# Shaping a nanobody against an S24 family peptidase

A lone tryptophan marks the binding site on the target, an S24 family peptidase from *Oxalobacter vibrioformis*. It lies among phenylalanine-rich strands, bordered by loops that carry charged residues.

Target sequence: MNRNSSFLFRVAGDSMEGVGIFDGDVIVVDKSIEPRHNMIVVAVIDGGFTVKRLFKKEKIVRLIPENPKYDPIDFHEGQEMQVWGVVTSCIRKLF

Starting nanobody: QVQLQESGGGLVQAGGSLRLSCAASGNILGLNILGWYRQAPGKEREFVAAIPSDGETNYADSVKGRFTISRDNAKNTVYLQMNSLKPEDTAVYYCASINAGYWGQGTQVTVSS

Predicted complex (target, then binder):
Amino acid sequence: MNRNSSFLFRVAGDSMEGVGIFDGDVIVVDKSIEPRHNMIVVAVIDGGFTVKRLFKKEKIVRLIPENPKYDPIDFHEGQEMQVWGVVTSCIRKLF
Amino acid sequence: QVQLQESGGGLVQAGGSLRLSCAASGNILGLNILGWYRQAPGKEREFVAAIPSDGETNYADSVKGRFTISRDNAKNTVYLQMNSLKPEDTAVYYCASINAGYWGQGTQVTVSS
């Protein structure tokens, strides 16, 4: 973990349960890592900060939840999305 | 734990300015990403601005160029300078620890036409 570029986020909600990231977990997010296709990222969108899987192939960028009850987030012309950082670890308090 | 206390809300005419303050205290990890959300009557709470401890700010599109977020790390205080206010900016403004998920009580901002 890179202390100067890493931040801790408390996960809210269940959109990433399919990859074992649950409500209340703490994720480690590294801002220094270049985001690539299929990484789990924290992104900043109109609704604020969100945790999703990044789909990034050719000209297509999507944010994909890892829970089938939610839909992917597609980006339209004029809509801003910034990958804020890449999720490197998930920490769960067991007691 | 993080405690957040907003101040500086009030009534202002369209085109005017207002500065919100938020005194933050508590666990230092919960103070890493501070920011503001707002909630207008009948609408869902929406993101306004964020300022991480490294100072790289983020803004909602609707406020870019008009609002400026800043922080004073020595005082653990976050500010939202709101310029060129519009009636649609009328809302309760909440200070937040974004990464830790804590919220303040809110301060009302009302922009009259």

All structures and effects on binding described here come from computational prediction, not from experiments. Each step modifies the template, meaning the best design so far. Target residues are always labelled as such, and all others belong to the nanobody.

## CDR1 and CDR2 around the aromatic strands

Step 1 makes the replacement S53Q in CDR2, where serine grazes target F7. Predicted binding deteriorates, so the starting design remains the template. The variant has no reliable placement on the target, and so faint an original contact does not explain why.

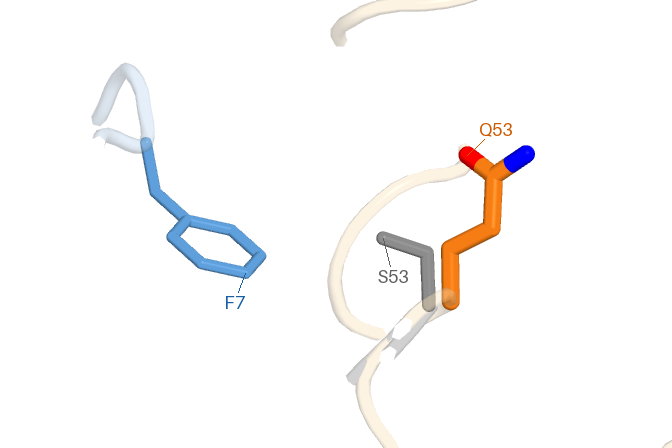
S53Q overlaid on the template near target F7, with the old side chain gray, the new one orange and target residues blue. Dashes in these pictures mark polar contacts in a single prediction; the text counts only contacts that most of the models share.

Step 2 tries G30S at a CDR1 glycine with no lasting target contact. Affinity will probably decrease, and glycine stays. No dependable complex emerges, and the contacts offer no reason.

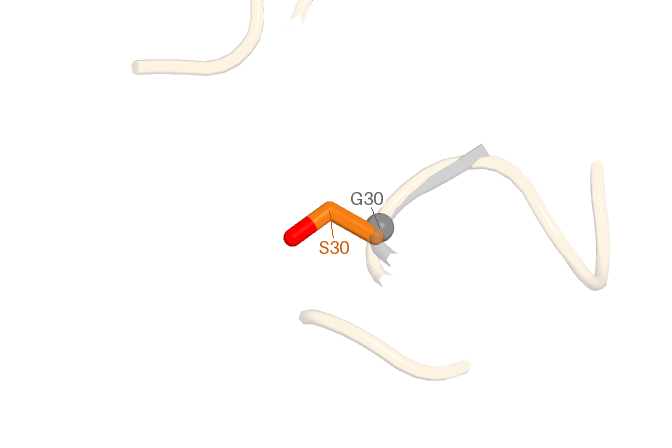
G30S, with no target residue close enough to show.

Step 3 introduces E56L in CDR2, where glutamate forms a salt bridge with target K31. The modelled hold loosens, and leucine is dropped. Its position is uncertain, but a purely nonpolar side chain may be a poor match for the polar partners here.

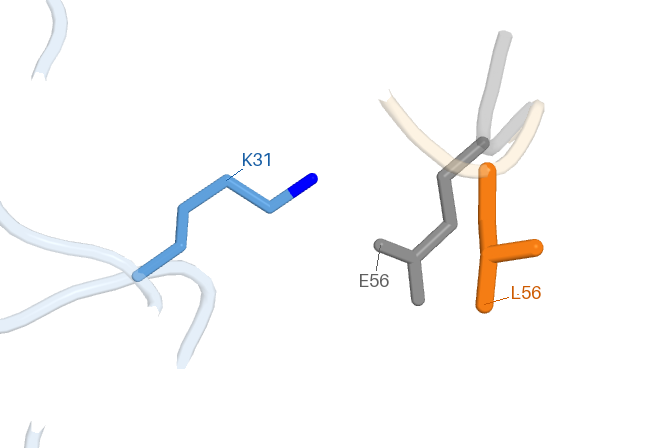
E56L overlaid on the template beside target K31.

Step 4 combines L29P, I33K and N99D. In CDR1, L29 rests on target L8, and I33 on target F7, F9 and W84. In CDR3, N99 touches target F9 and hydrogen-bonds to the backbone of target L8 and R10. Predicted binding weakens, and the template stands. No clear pose forms. Burying lysine among aromatic rings is a plausible cost, though the three effects cannot be separated.

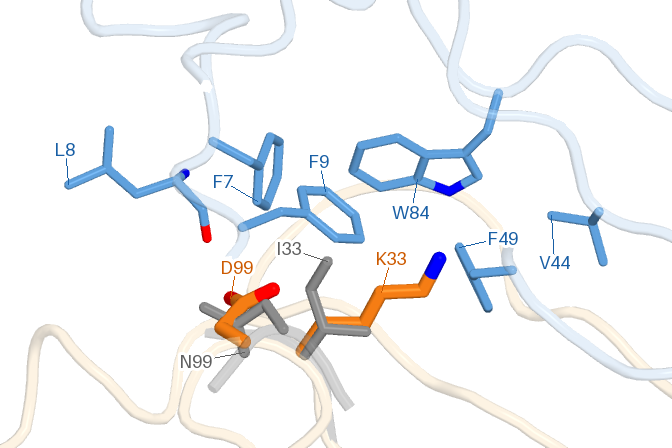
N99D and I33K overlaid on the template among target F7, L8, F9, F49 and W84.

Step 5 tests E56D, shortening the acid that pairs with target K31. Affinity is expected to increase, and D56 enters the template. The salt bridge survives, while framework Y37 gains contact with target G48, and F47 with target V44 and the backbone of target D46. N58 leaves target V44, and D61 moves clear of the like-charged target D46. The shorter side chain may let the framework settle more comfortably.

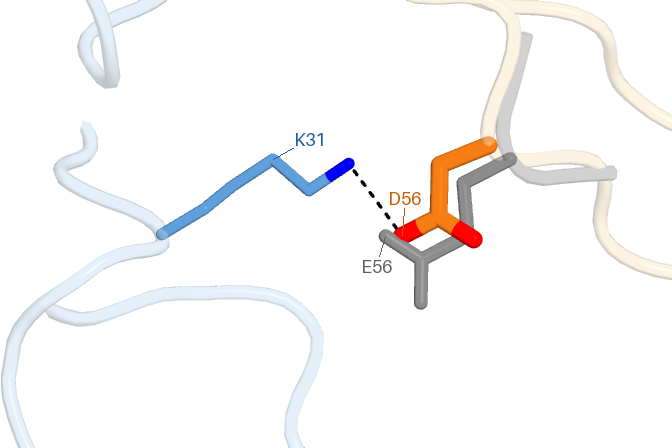
E56D beside target K31.

Step 6 pairs D54F in CDR2 with I98V in CDR3. D54 touches target F7 and forms a salt bridge with target K31, while I98 leans on target F49. The computed hold loosens greatly, and neither is kept. The complex becomes uncertain, perhaps through the lost charge pair, reduced packing or both.

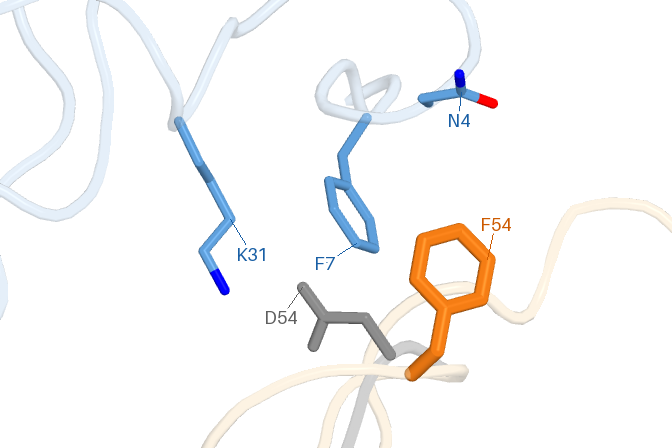
D54F overlaid on the template near target N4, F7 and K31.

Step 7 makes N32Y and I33V in CDR1. N32 skims target F7, and I33 nestles against target F7, F9 and W84. Predicted binding deteriorates sharply, leaving the template unchanged. No trustworthy pose results. Tyrosine might crowd the interface, or valine might underfill the aromatic cluster.

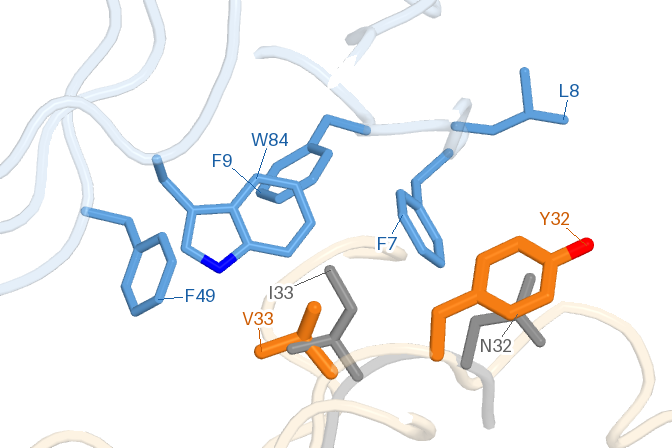
I33V and N32Y near target F7, F9, F49 and W84.

Step 8 places P52R in CDR2, where proline lies against target F7 and W84. Affinity will probably fall steeply, so proline stays. The variant finds no settled position, suggesting that these surroundings do not accommodate the long, charged arginine.

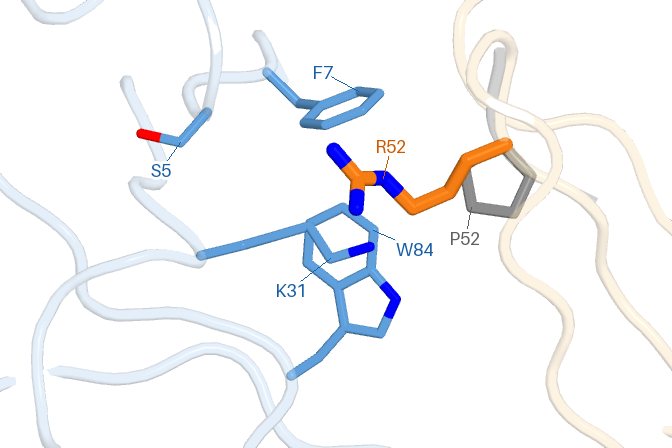
P52R overlaid on the template near target F7, K31 and W84.

Step 9 tries N58A in CDR2, where asparagine hydrogen-bonds to target Q82 and W84. The modelled hold loosens markedly, and the template is retained. No convincing arrangement appears, possibly because nothing compensates for the missing bonds.

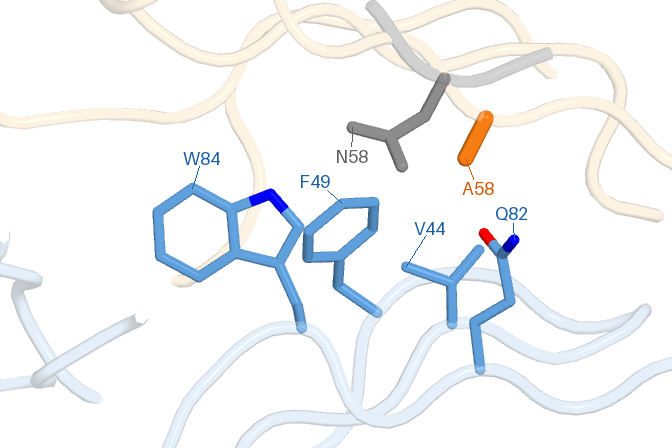
N58A near target V44, Q82 and W84.

Step 10 makes L29F in CDR1, where leucine now only brushes target L8. Predicted binding improves, and F29 is carried forward. The ring sits against target L8, probably bridging a gap that leucine leaves open.

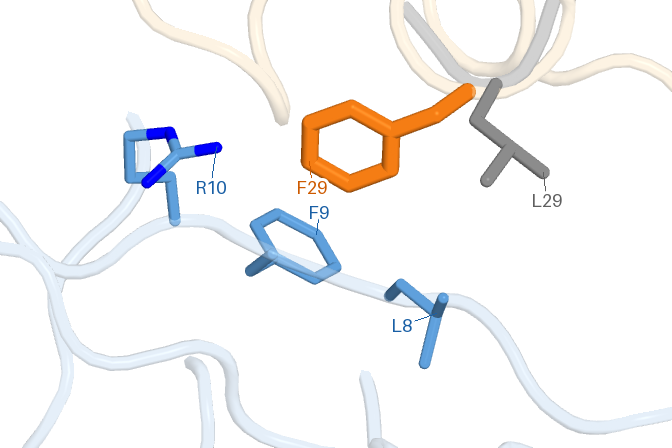
L29F beside target L8, F9 and R10.

Step 11 applies P52R and N58A together, replacing the proline on target F7 and W84 and the asparagine bonded to target Q82 and W84. Affinity is expected to rise, and both join the template. R52 hydrogen-bonds to the backbone of target W84 and lies along target W84 and K31, despite the lysine's like charge. A58 meets target V44 and I33 reaches target F49, while Y37 leaves target G48.

Each replacement alone was strongly disfavored, so the small alanine may permit a seating that suits arginine. F29 has also arrived since those steps and could contribute. The effect of a replacement can reverse when its surroundings change.

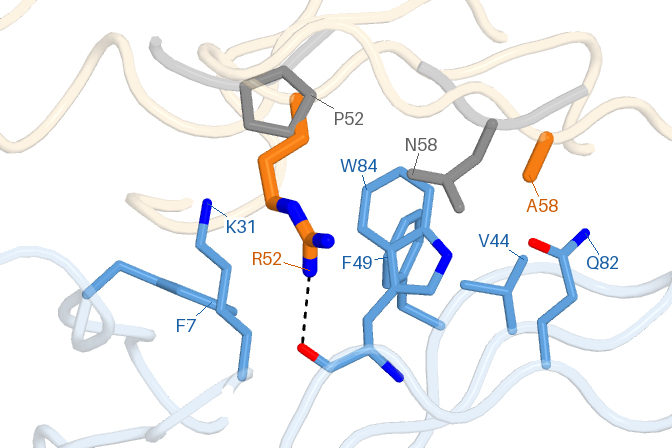
P52R and N58A among target K31, V44, Q82 and W84.

Step 12 alters CDR2 with R52N, D54Q, T57R and A58P. R52 engages target K31 and W84, D54 pairs with target K31, T57 grazes target Q82 and W84, and A58 touches target V44. The computed hold becomes far looser, and all four are discarded. There is no reliable pose to inspect, but the lost salt bridge and proline's backbone constraints are among the possible causes.

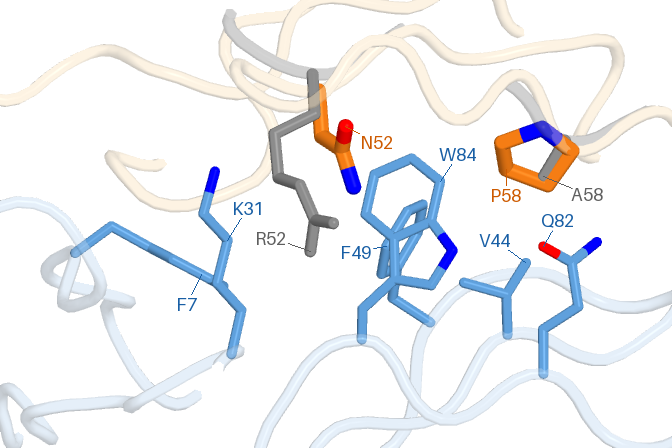
R52N and A58P overlaid on the template near target K31, V44 and W84.

## The target's N-terminal segment and the tryptophan strand

Step 13 brings G30V and L31N in CDR1, T57F in CDR2 and A100L in CDR3. G30 and L31 lack stable contacts, T57 skims target Q82 and W84, and A100 skims target R10. Predicted binding improves, and all four are adopted. N31 hydrogen-bonds to the backbone of target R3, N4 and S6 and rests on target F7, while the other three make little or no contact. Its amide is a plausible source of the gain, though no variant isolates it.

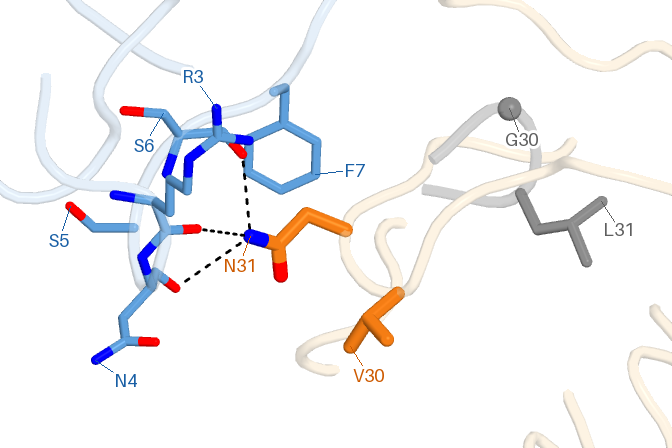
L31N and G30V beside target R3, N4, S6 and F7, with the old nanobody overlaid on the new pose.

Step 14 tests R52I and A58M. R52 contacts target F7, K31 and W84, including the tryptophan's backbone, and A58 touches target V44. Affinity will probably drop substantially, so the template stands. The nanobody shifts: I52 meets target F49 and bonds to target W84 through its own backbone, while M58 covers target V44 and G47. F29 loses target L8, N31 loses target N4 and F47 loses target V44, so the new packing seems to come at the expense of contacts elsewhere.

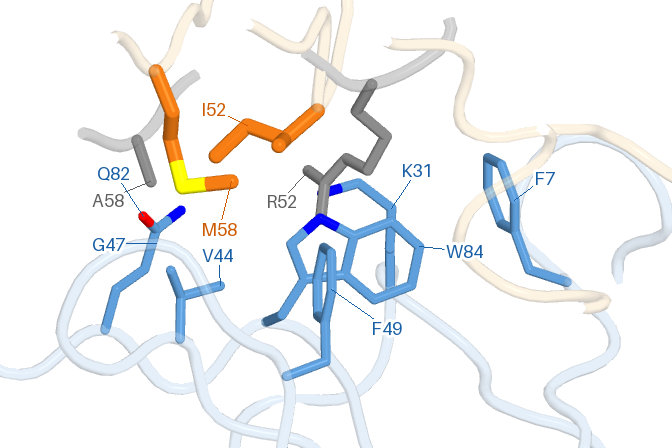
R52I and A58M among target V44, G47, F49 and W84.

Step 15 combines F29G, S53Q and D56Y. F29 rests on target L8, S53 grazes target F7, and D56 by now only brushes target W84. The modelled hold tightens, and this variant becomes the template. Y56 lies against target Q82 and W84 and hydrogen-bonds to target Q82 and the backbone of target V83. G29 and Q53 make no lasting contacts. Tyrosine's blend of ring surface and polarity may outweigh the lost packing, although its effect is not tested alone.

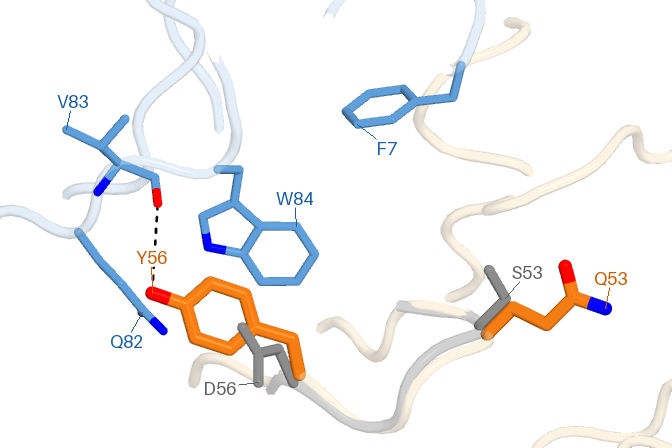
D56Y and S53Q near target F7, Q82, V83 and W84.

Step 16 makes N31K and I33F in CDR1. N31 bonds to the backbone of target N4 and S6 and touches target F7 and K31, while I33 sits among target F7, F49 and W84. Predicted binding deteriorates severely, and neither is kept. The pose is unresolved. The new lysine might be repelled by target K31, or phenylalanine might overfill the cluster.

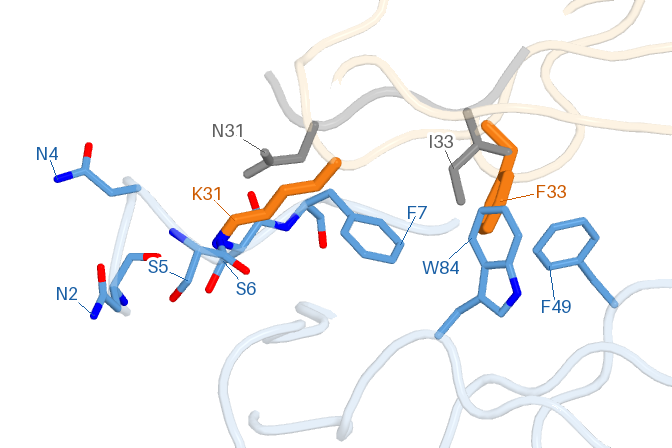
N31K and I33F overlaid on the template near target N4, S6, F7, F49 and W84.

## CDR3 and the edges of the site

Step 17 tries L100Y in CDR3, where the leucine's backbone hydrogen-bonds to target R10. Affinity is likely to decrease, and leucine remains. Tyrosine reaches target L8 but gives up that bond, apparently a poor exchange.

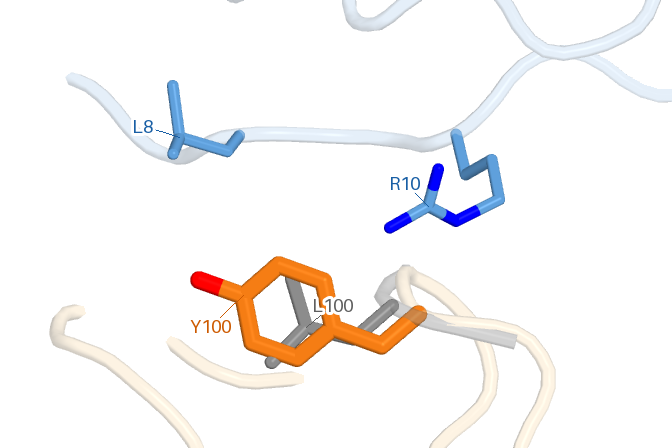
L100Y beside target L8 and R10.

Step 18 introduces N31Y, D54S, Y56K and A58Y. N31 bonds to target N4 and S6, D54 pairs with target K31, Y56 engages target Q82 through W84, and A58 touches target V44 and W84. The computed hold loosens drastically, and the template is unchanged. No credible complex forms, perhaps because several polar contacts vanish while two large rings demand room.

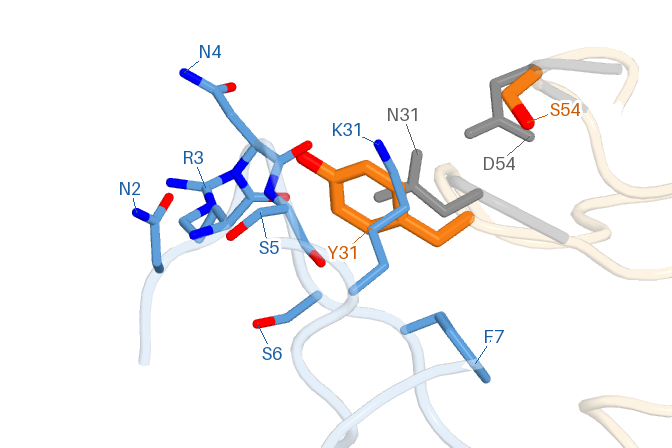
N31Y and D54S overlaid on the template near target N4, S6, F7 and K31.

Step 19 makes V30F in CDR1, where valine lightly touches target R3, S6 and F7. Predicted binding holds about steady, so valine stays. Phenylalanine makes the same glancing contacts, suggesting that its extra bulk lies mostly outside the interface.

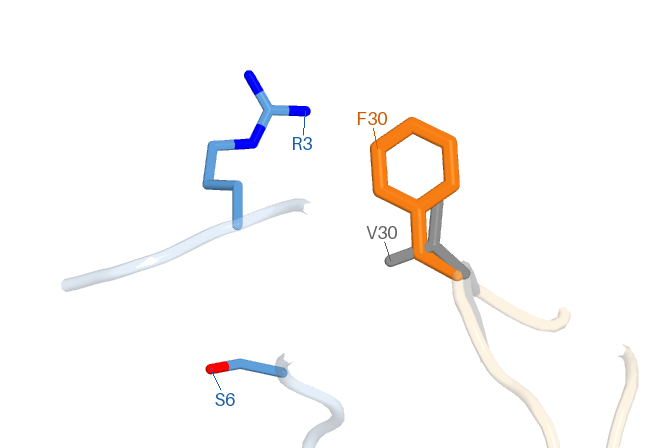
V30F near target R3 and S6.

## The whole interface

The best design is the template from step 15, which is predicted to bind far better than the start, with a confidently modelled interface. It carries L29G, G30V, L31N, P52R, S53Q, E56Y, T57F, N58A and A100L.

Final sequence: QVQLQESGGGLVQAGGSLRLSCAASGNIGVNNILGWYRQAPGKEREFVAAIRQDGYFAYADSVKGRFTISRDNAKNTVYLQMNSLKPEDTAVYYCASINLGYWGQGTQVTVSS

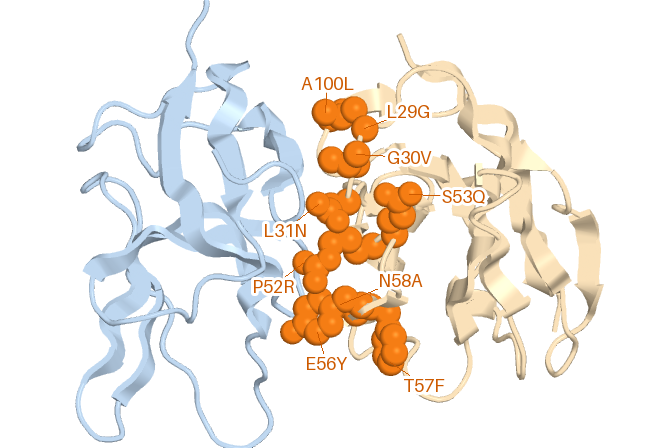
The final complex, with the target pale blue, the nanobody pale orange and side chains that differ from the start as orange spheres.

The predictions favor a closely fitted hydrophobic center, with I33 among target F7, F49 and W84, and with F47, A50 and I98 around target F49. Beside target W84, they favor the long R52 together with the small A58.

Around this center, the preferred residues make polar contacts, often to the target's backbone. N31 bonds to target N4 and S6, Y56 to target Q82 and V83, and N99 and L100 along target L8 to R10. The acidic D54 pairs with target K31, and the basic K64 with target E80. Positions 29, 30 and 53 contribute little direct contact in the final design.

The predictions argue against leucine at 56, tyrosine at 100, and introducing R52 or A58 without the other. Less directly, since the evidence comes from combined replacements, they discourage changing the size or charge of I33, removing the acid at 54, or placing bulky side chains at 31 or 58.